# Reading a minibinder's interface with a Mucilaginibacter lipocalin-like protein

The starting design is a 63-residue minibinder that lies along an exposed strand of its target, a lipocalin-like domain-containing protein from Mucilaginibacter.

Starting design: QQLYRPKFELIPDDRYGRNYYRVRYSYYYRDGDRLRYRSGDEYMNRDQFYQFFERMMQRFVPQ

Target: MKIKYTLLLVFCAFLIQSCKKDGVTASTTTTAPISAFQAYIDGTLWAPKDTLSAVVTYNPTTKTRVLTCSATHAQEQVTMAITNTNSAAGNNFPIGTYTSNATFDYSTLQKNSSGAYVYTPFGTTKNGSQQIIIASIDTVKKTLTGTFNFVSSNTIYDNSGNVVSISVAQIATGQLTTLPYTYKAVTN

Predicted structure:
Amino acid sequence: MKIKYTLLLVFCAFLIQSCKKDGVTASTTTTAPISAFQAYIDGTLWAPKDTLSAVVTYNPTTKTRVLTCSATHAQEQVTMAITNTNSAAGNNFPIGTYTSNATFDYSTLQKNSSGAYVYTPFGTTKNGSQQIIIASIDTVKKTLTGTFNFVSSNTIYDNSGNVVSISVAQIATGQLTTLPYTYKAVTN
Amino acid sequence: QQLYRPKFELIPDDRYGRNYYRVRYSYYYRDGDRLRYRSGDEYMNRDQFYQFFERMMQRFVPQ
Repeated sequence: MKIKYTLLLVFCAFLIQSCKKDGVTASTTTTAPISAFQAYIDGTLWAPKDTLSAVVTYNPTTKTRVLTCSATHAQEQVTMAITNTNSAAGNNFPIGTYTSNATFDYSTLQKNSSGAYVYTPFGTTKNGSQQIIIASIDTVKKTLTGTFNFVSSNTIYDNSGNVVSISVAQIATGQLTTLPYTYKAVTN
Repeated sequence: QQLYRPKFELIPDDRYGRNYYRVRYSYYYRDGDRLRYRSGDEYMNRDQFYQFFERMMQRFVPQ
């Protein structure tokens, strides 16, 4: 019997329906976010306050600008990066919706072969599940505001290529709220 | 009802026929304000697993 490794098809069809509840007053007017960088990870609020970063890096040789947003709290870490090509120098980043031109990582604190605990990817981004929106940027105060969501999936195979485990994690209702950022130009 | 962090492990077990597995699975679900853990065990072949997995994943991504 031939076992097919196109199991990725089993993952691809299912998106959390983004019923954008425009006008849902509880999410927009009643409660300020707890953190400048927060999300619901598998239904539980994750709101790191200590280890947050956002950096806009410009490479003048390749004319690319990368916004990297990262946060770490307890056992979990989220890192997202958006690449903008054909770009110019400046402490700005275009507002918009980014999917395939962005990367999304969810990492958990895991024990490596040496016994040390290291933040290690939980899995890879489920294609079609991911989005980061830059809704506004203030270049004077160097802050940005936006939203994000993605699904991380980990499939383990045996030596014959048969699936032996599948694990899935959801990063939902992600918010970047007046998140401070820095700007770096790559130096030669 | 939405499920969270589903996990599936497939352990070969050919006592029930060729290409059969003991499938151990787990997930969380919301019961009021709490997330509760559930796990289970089931014997199935590869095709039955993919049908089960697809059904579970529809509950992971609400319709």

All structures and binding effects here are computed, not measured.

Binder residues P6, F8 and L10 pair through their backbones with target V168, I166 and V164. From the binder's helix, F49 and F53 cover target I166, while M57 and F60 cover V168. Nearby, binder R5 forms a salt bridge with target D42. Each mutant is built on and compared with the template, the best design so far.

## V61D

How does V61D affect predicted binding? Positively, and this mutant becomes the template.

Binder position 61 lies in the loop after the helix, and neither valine nor aspartate touches the target steadily. The pose shifts, and binder R46 stops resting against target N162. A polar residue may suit this loop better, but the contacts do not explain the gain.

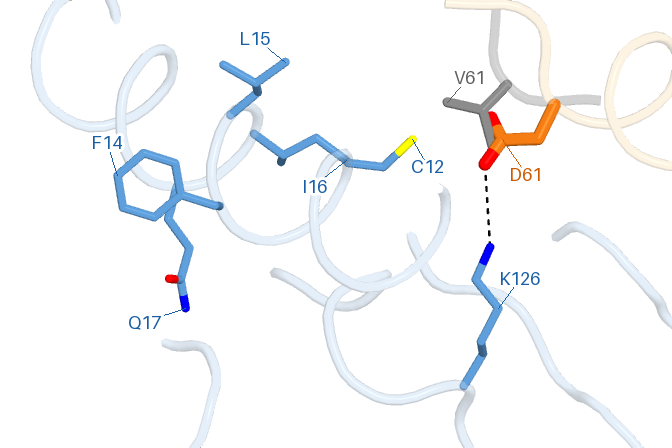
V61D near target C12, F14, L15, I16, Q17 and K126, with the old side chain gray, the new one orange and target residues blue. Only one of the repeated predictions is pictured each time, with dashes for its possible hydrogen bonds; the description keeps to bonds found in a majority of the models.

## F8I, Y50D and F60V

Should F8I/Y50D/F60V be considered a gain-of-binding mutant? No, it is predicted to lose a great deal.

In the template, F8 pairs with target I166, F60 lies against target V151, V168 and Q170, and helix residue Y50 has no lasting target contact. The mutant cannot be placed reliably. Removing three aromatic rings may disturb the fold or the interface, but no single mutation can be blamed.

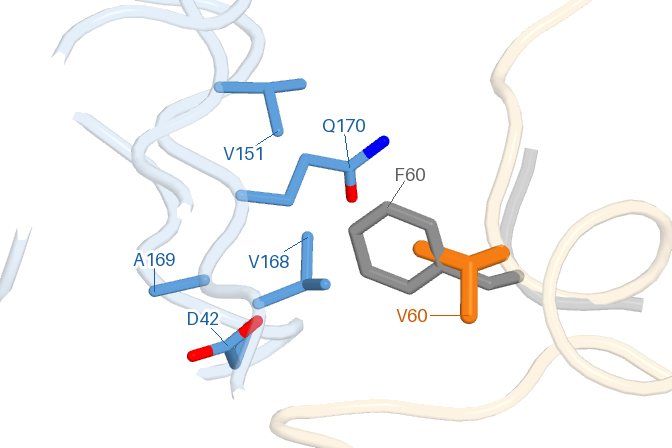
F60V overlaid on the template's pose, near target D42, V151, V168, A169 and Q170.

## F60M

Is F60M expected to bind more strongly than the template? Yes, and it is carried forward.

At the helix end, methionine keeps the ring's contacts with target V151, V168 and Q170, and its backbone adds a hydrogen bond to Q170. Binder F8 now nestles against target I166 and M57 reaches target K126, although L10 loses its side-chain contact with V164. A less bulky residue may let the helix settle more comfortably.

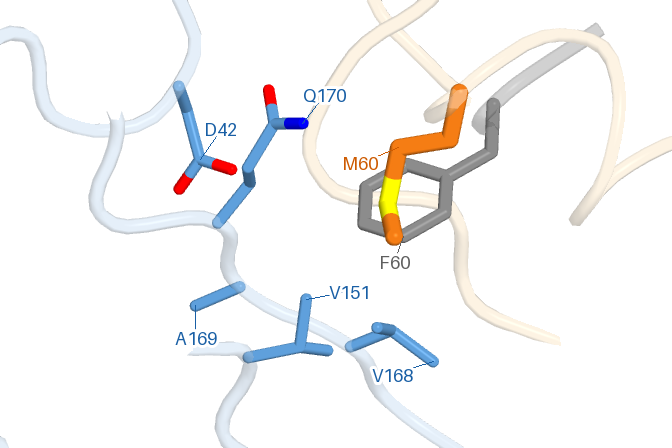
F60M beside target D42, V151, V168, A169 and Q170.

## P6A

Is P6A a downgrade in predicted binding? Yes, a large one.

Just ahead of the binder's first strand, alanine keeps the backbone bond to target V168 but loses proline's nonpolar contact with it. The pose shifts: binder R5 loses its salt bridge to D42 and hydrogen bond to Y106, M60 leaves V151, and Y4 meets Q170. Alanine is probably too small to cover V168.

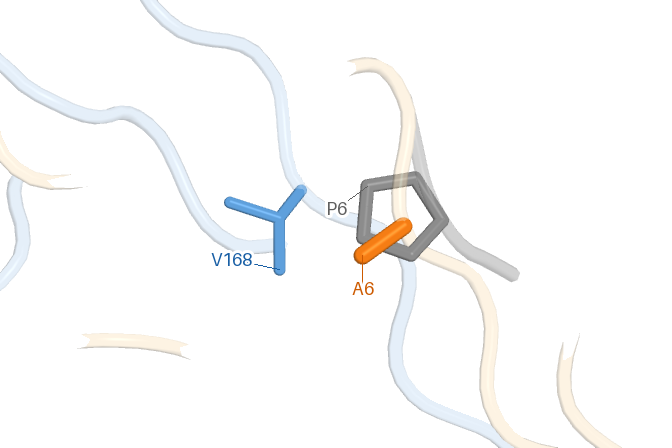
P6A beside target V168.

## R30A

Up, down or flat: modelled binding after R30A? Down.

From the binder's second strand, R30 hydrogen-bonds to the backbone of target G43. Alanine cannot reach it, which likely explains the drop. Binder L10 regains its side-chain contact with V164, but that does not compensate.

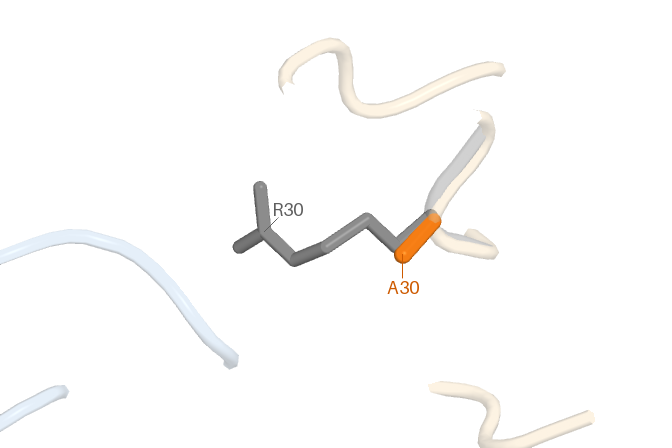
R30A, with the template overlaid on the new pose and no target residue near enough to draw.

## R5Y, P6V and M57W

What does R5Y/P6V/M57W do to predicted binding? It harms it severely.

The template's R5 engages target D42 and Y106, P6 holds V168, and M57 touches K126 and V168. No dependable arrangement emerges for the mutant. The lost charge, altered loop and bulky tryptophan could each contribute.

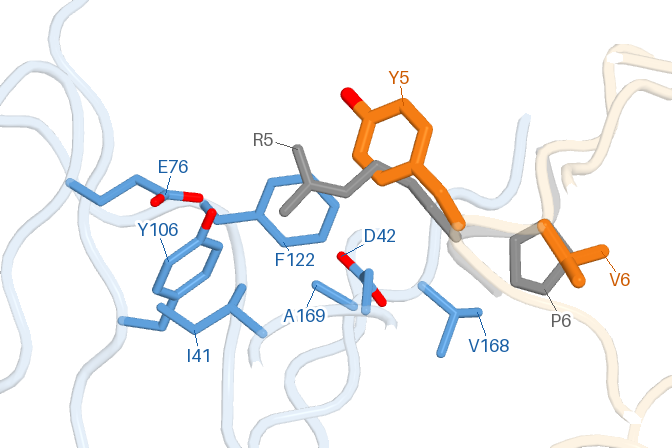
R5Y and P6V overlaid on the template's pose, near target I41, D42, E76, Y106, F122, V168 and A169.

## D61T

Does D61T count as a predicted gain in binding? No, it is neutral, and D61 stays.

Aspartate only grazes target Q170, threonine makes no steady contact, and binder M60 slips off V151. A negative charge at position 61 appears unnecessary in this template.

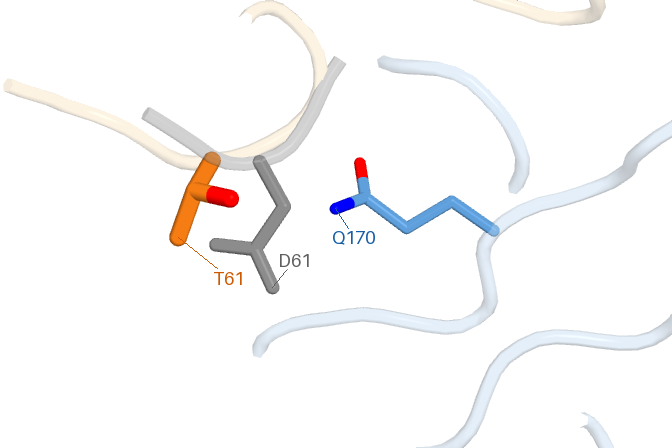
D61T near target Q170.

## R5E

Is R5E a stronger binder than the template in the prediction? No, far weaker.

This loop arginine forms a salt bridge and a backbone hydrogen bond with target D42, plus a hydrogen bond to Y106. With glutamate, the binder's position becomes uncertain. Losing arginine's contacts is a plausible cause, perhaps worsened by repulsion from the acidic D42.

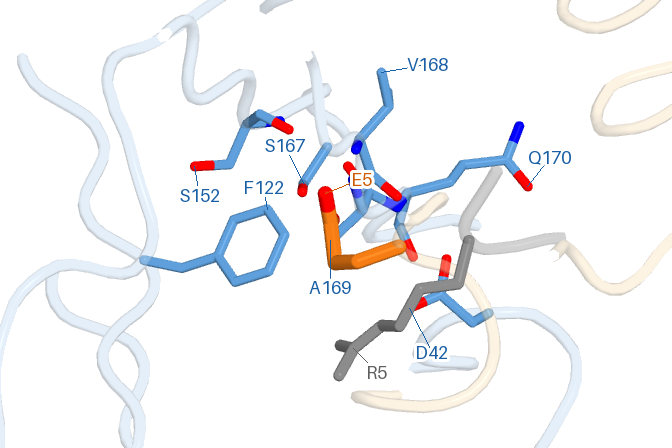
R5E overlaid on the template's pose, near target D42, F122, S152, S167, V168, A169 and Q170.

## Q2M, R5F and F53M

Should Q2M/R5F/F53M be considered a step down in expected binding? Yes, a steep one.

In the template, Q2 brushes target Q170, R5 holds D42, and F53 covers I166. The mutant finds no convincing placement. This fits the other R5 replacements, though the accompanying mutations prevent a separate verdict on R5F.

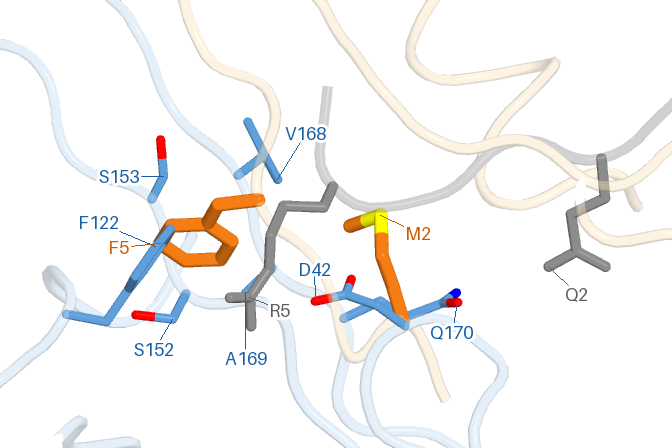
R5F and Q2M overlaid on the template's pose, near target D42, F122, S152, S153, V168, A169 and Q170.

## Y4R

Does predicted binding go up, go down or stay flat with Y4R? It stays flat, so Y4 is kept.

The loop tyrosine rests on target D42 and G43, whereas arginine finds no stable partner. In a shifted pose, binder R5 gains a salt bridge to target E76 and touches F122 and V168. Meanwhile F8's side chain leaves I166, and M60 leaves V151 and V168. These changes seem to cancel.

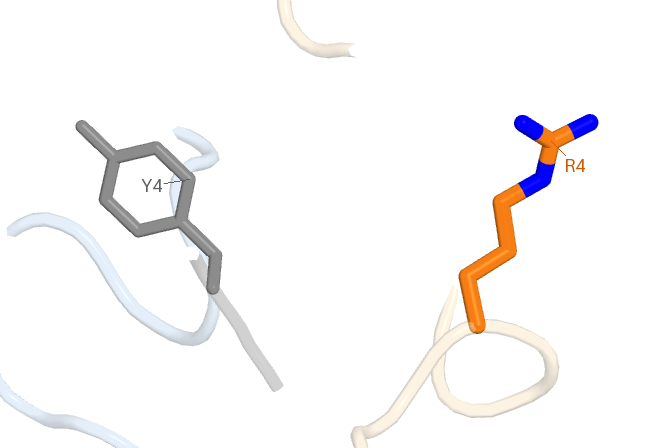
Y4R, with the template overlaid on the new pose and no target residue within drawing range.

## M57E

How is computed binding affected by M57E? It isn't, really, and the template stands.

On the helix, methionine's contacts with target K126 and V168 give way to a salt bridge with K126. Binder L10's side chain gains V164, while M60 loses V151. Charge pairing appears to be a fair trade for nonpolar contact here.

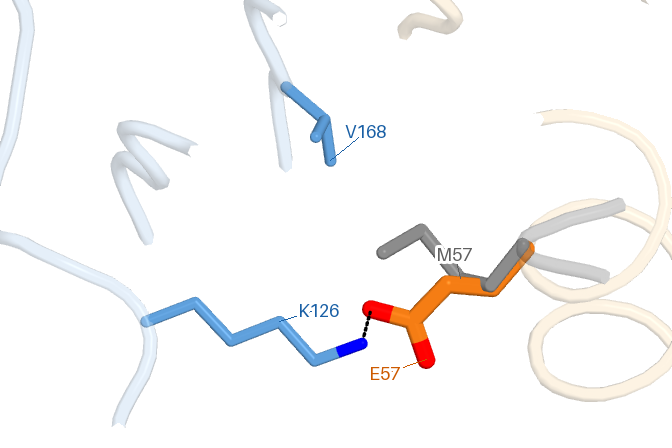
M57E beside target K126 and V168.

## F49P

Is F49P predicted to gain binding? No, it loses heavily.

Binder F49 covers target I166, and the mutant has no trustworthy bound pose. Proline removes the ring and cannot donate a helical backbone hydrogen bond, so lost contact, a distorted helix or both may be responsible.

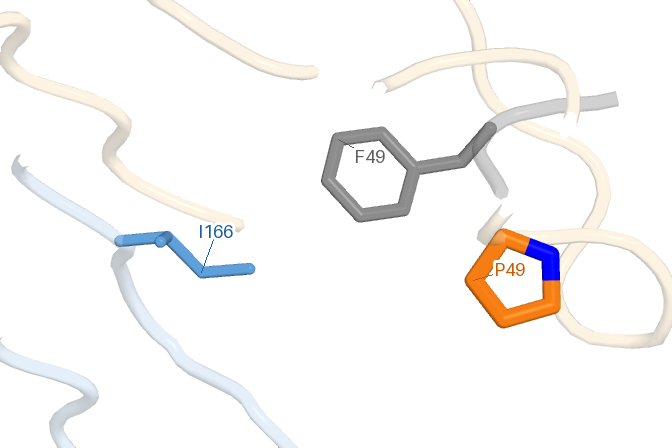
F49P overlaid on the template's pose, beside target I166.

## P6L, D31E and M60V

Is P6L/D31E/M60V modelled as a stronger binder than the template? Yes, much stronger, and it becomes the new template.

Leucine keeps both the backbone bond and the nonpolar contact with target V168. V60 retains the backbone bond to Q170 but gives up methionine's side-chain contacts. Position 31, on the second strand, stays clear of the target.

Binder D61 now forms a salt bridge with target K126 and touches S129 and V151, while R5 loses its D42 salt bridge and Y106 bond. The smaller valine may make room for D61, but none of the mutations is tested alone.

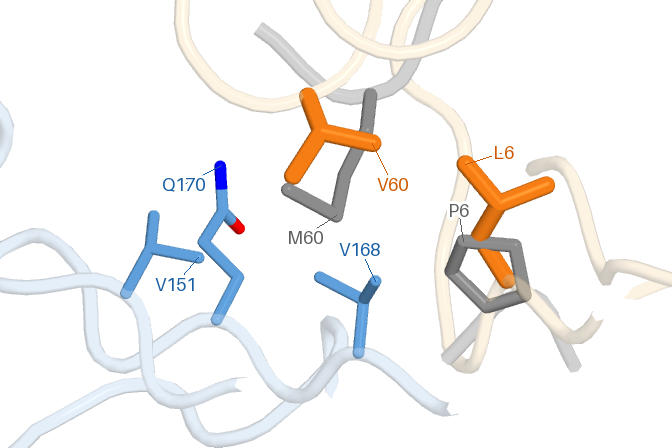
M60V and P6L beside target V151, V168 and Q170.

## E9I

Is E9I a predicted downgrade? No, essentially a lateral move, and E9 remains.

Both residues merely skim target V164 and S165. Side chains alternate direction along a strand, so position 9 probably points away from the surface its neighbors use.

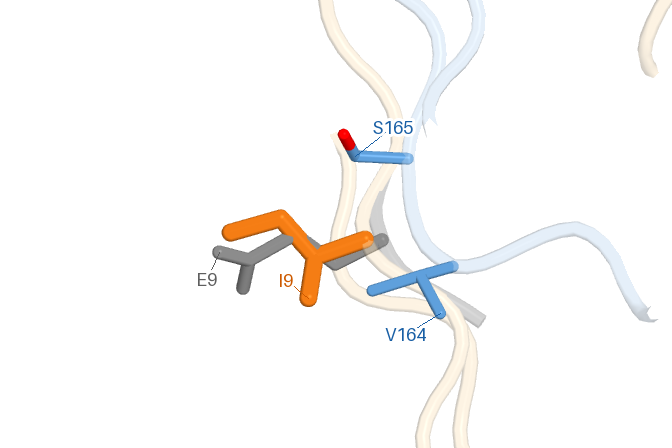
E9I near target V164 and S165.

## L6M, F8Y and L10M

Up, down or flat: expected binding after L6M/F8Y/L10M? Far down.

The backbone bonds to target V168, I166 and V164 all survive, as do side-chain contacts with V168 and V163. Y8 even adds contact with I166, and M10 with V164. These contacts do not account for the loss, and the mutations' effects cannot be separated.

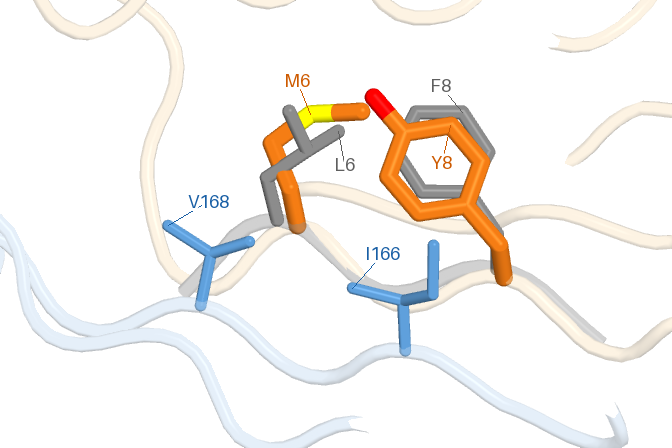
L6M and F8Y beside target I166 and V168.

## What this target wants

The best design carries P6L, D31E, F60V and V61D, and its predicted interface is confident and far better than the starting one.

Final design: QQLYRLKFELIPDDRYGRNYYRVRYSYYYREGDRLRYRSGDEYMNRDQFYQFFERMMQRVDPQ

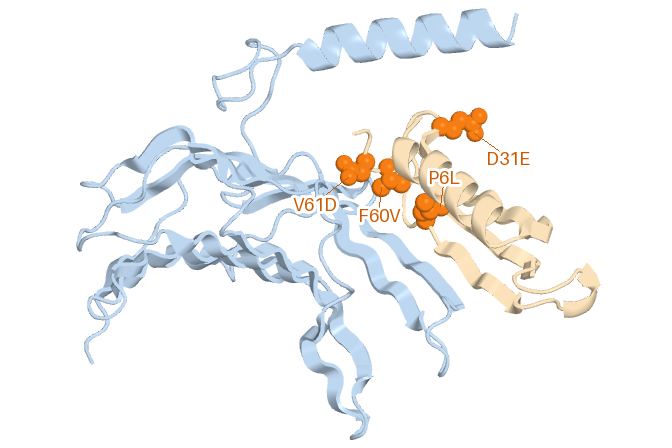
The final complex, with the target pale blue, the binder pale orange and side chains that differ from the start as orange spheres.

The predictions favor backbone pairing from binder positions 6, 8 and 10 to target V168, I166 and V164. Position 6 does best with a nonpolar side chain that covers V168, such as proline or leucine, while F49 and F53 cover I166. Arginine is favored at position 5, beside target D42, even though its salt bridge is dispensable, and at position 30, reaching G43.

At the helix end, methionine or, in combination, valine at position 60 allows a backbone bond to target Q170. Target K126 accepts an acidic partner from position 57 or 61, and positions 4 and 9 tolerate the changes tried.

The predictions argue against replacing R5, shrinking position 6 or 30 to alanine, putting proline at 49, and combining L6M, F8Y and L10M.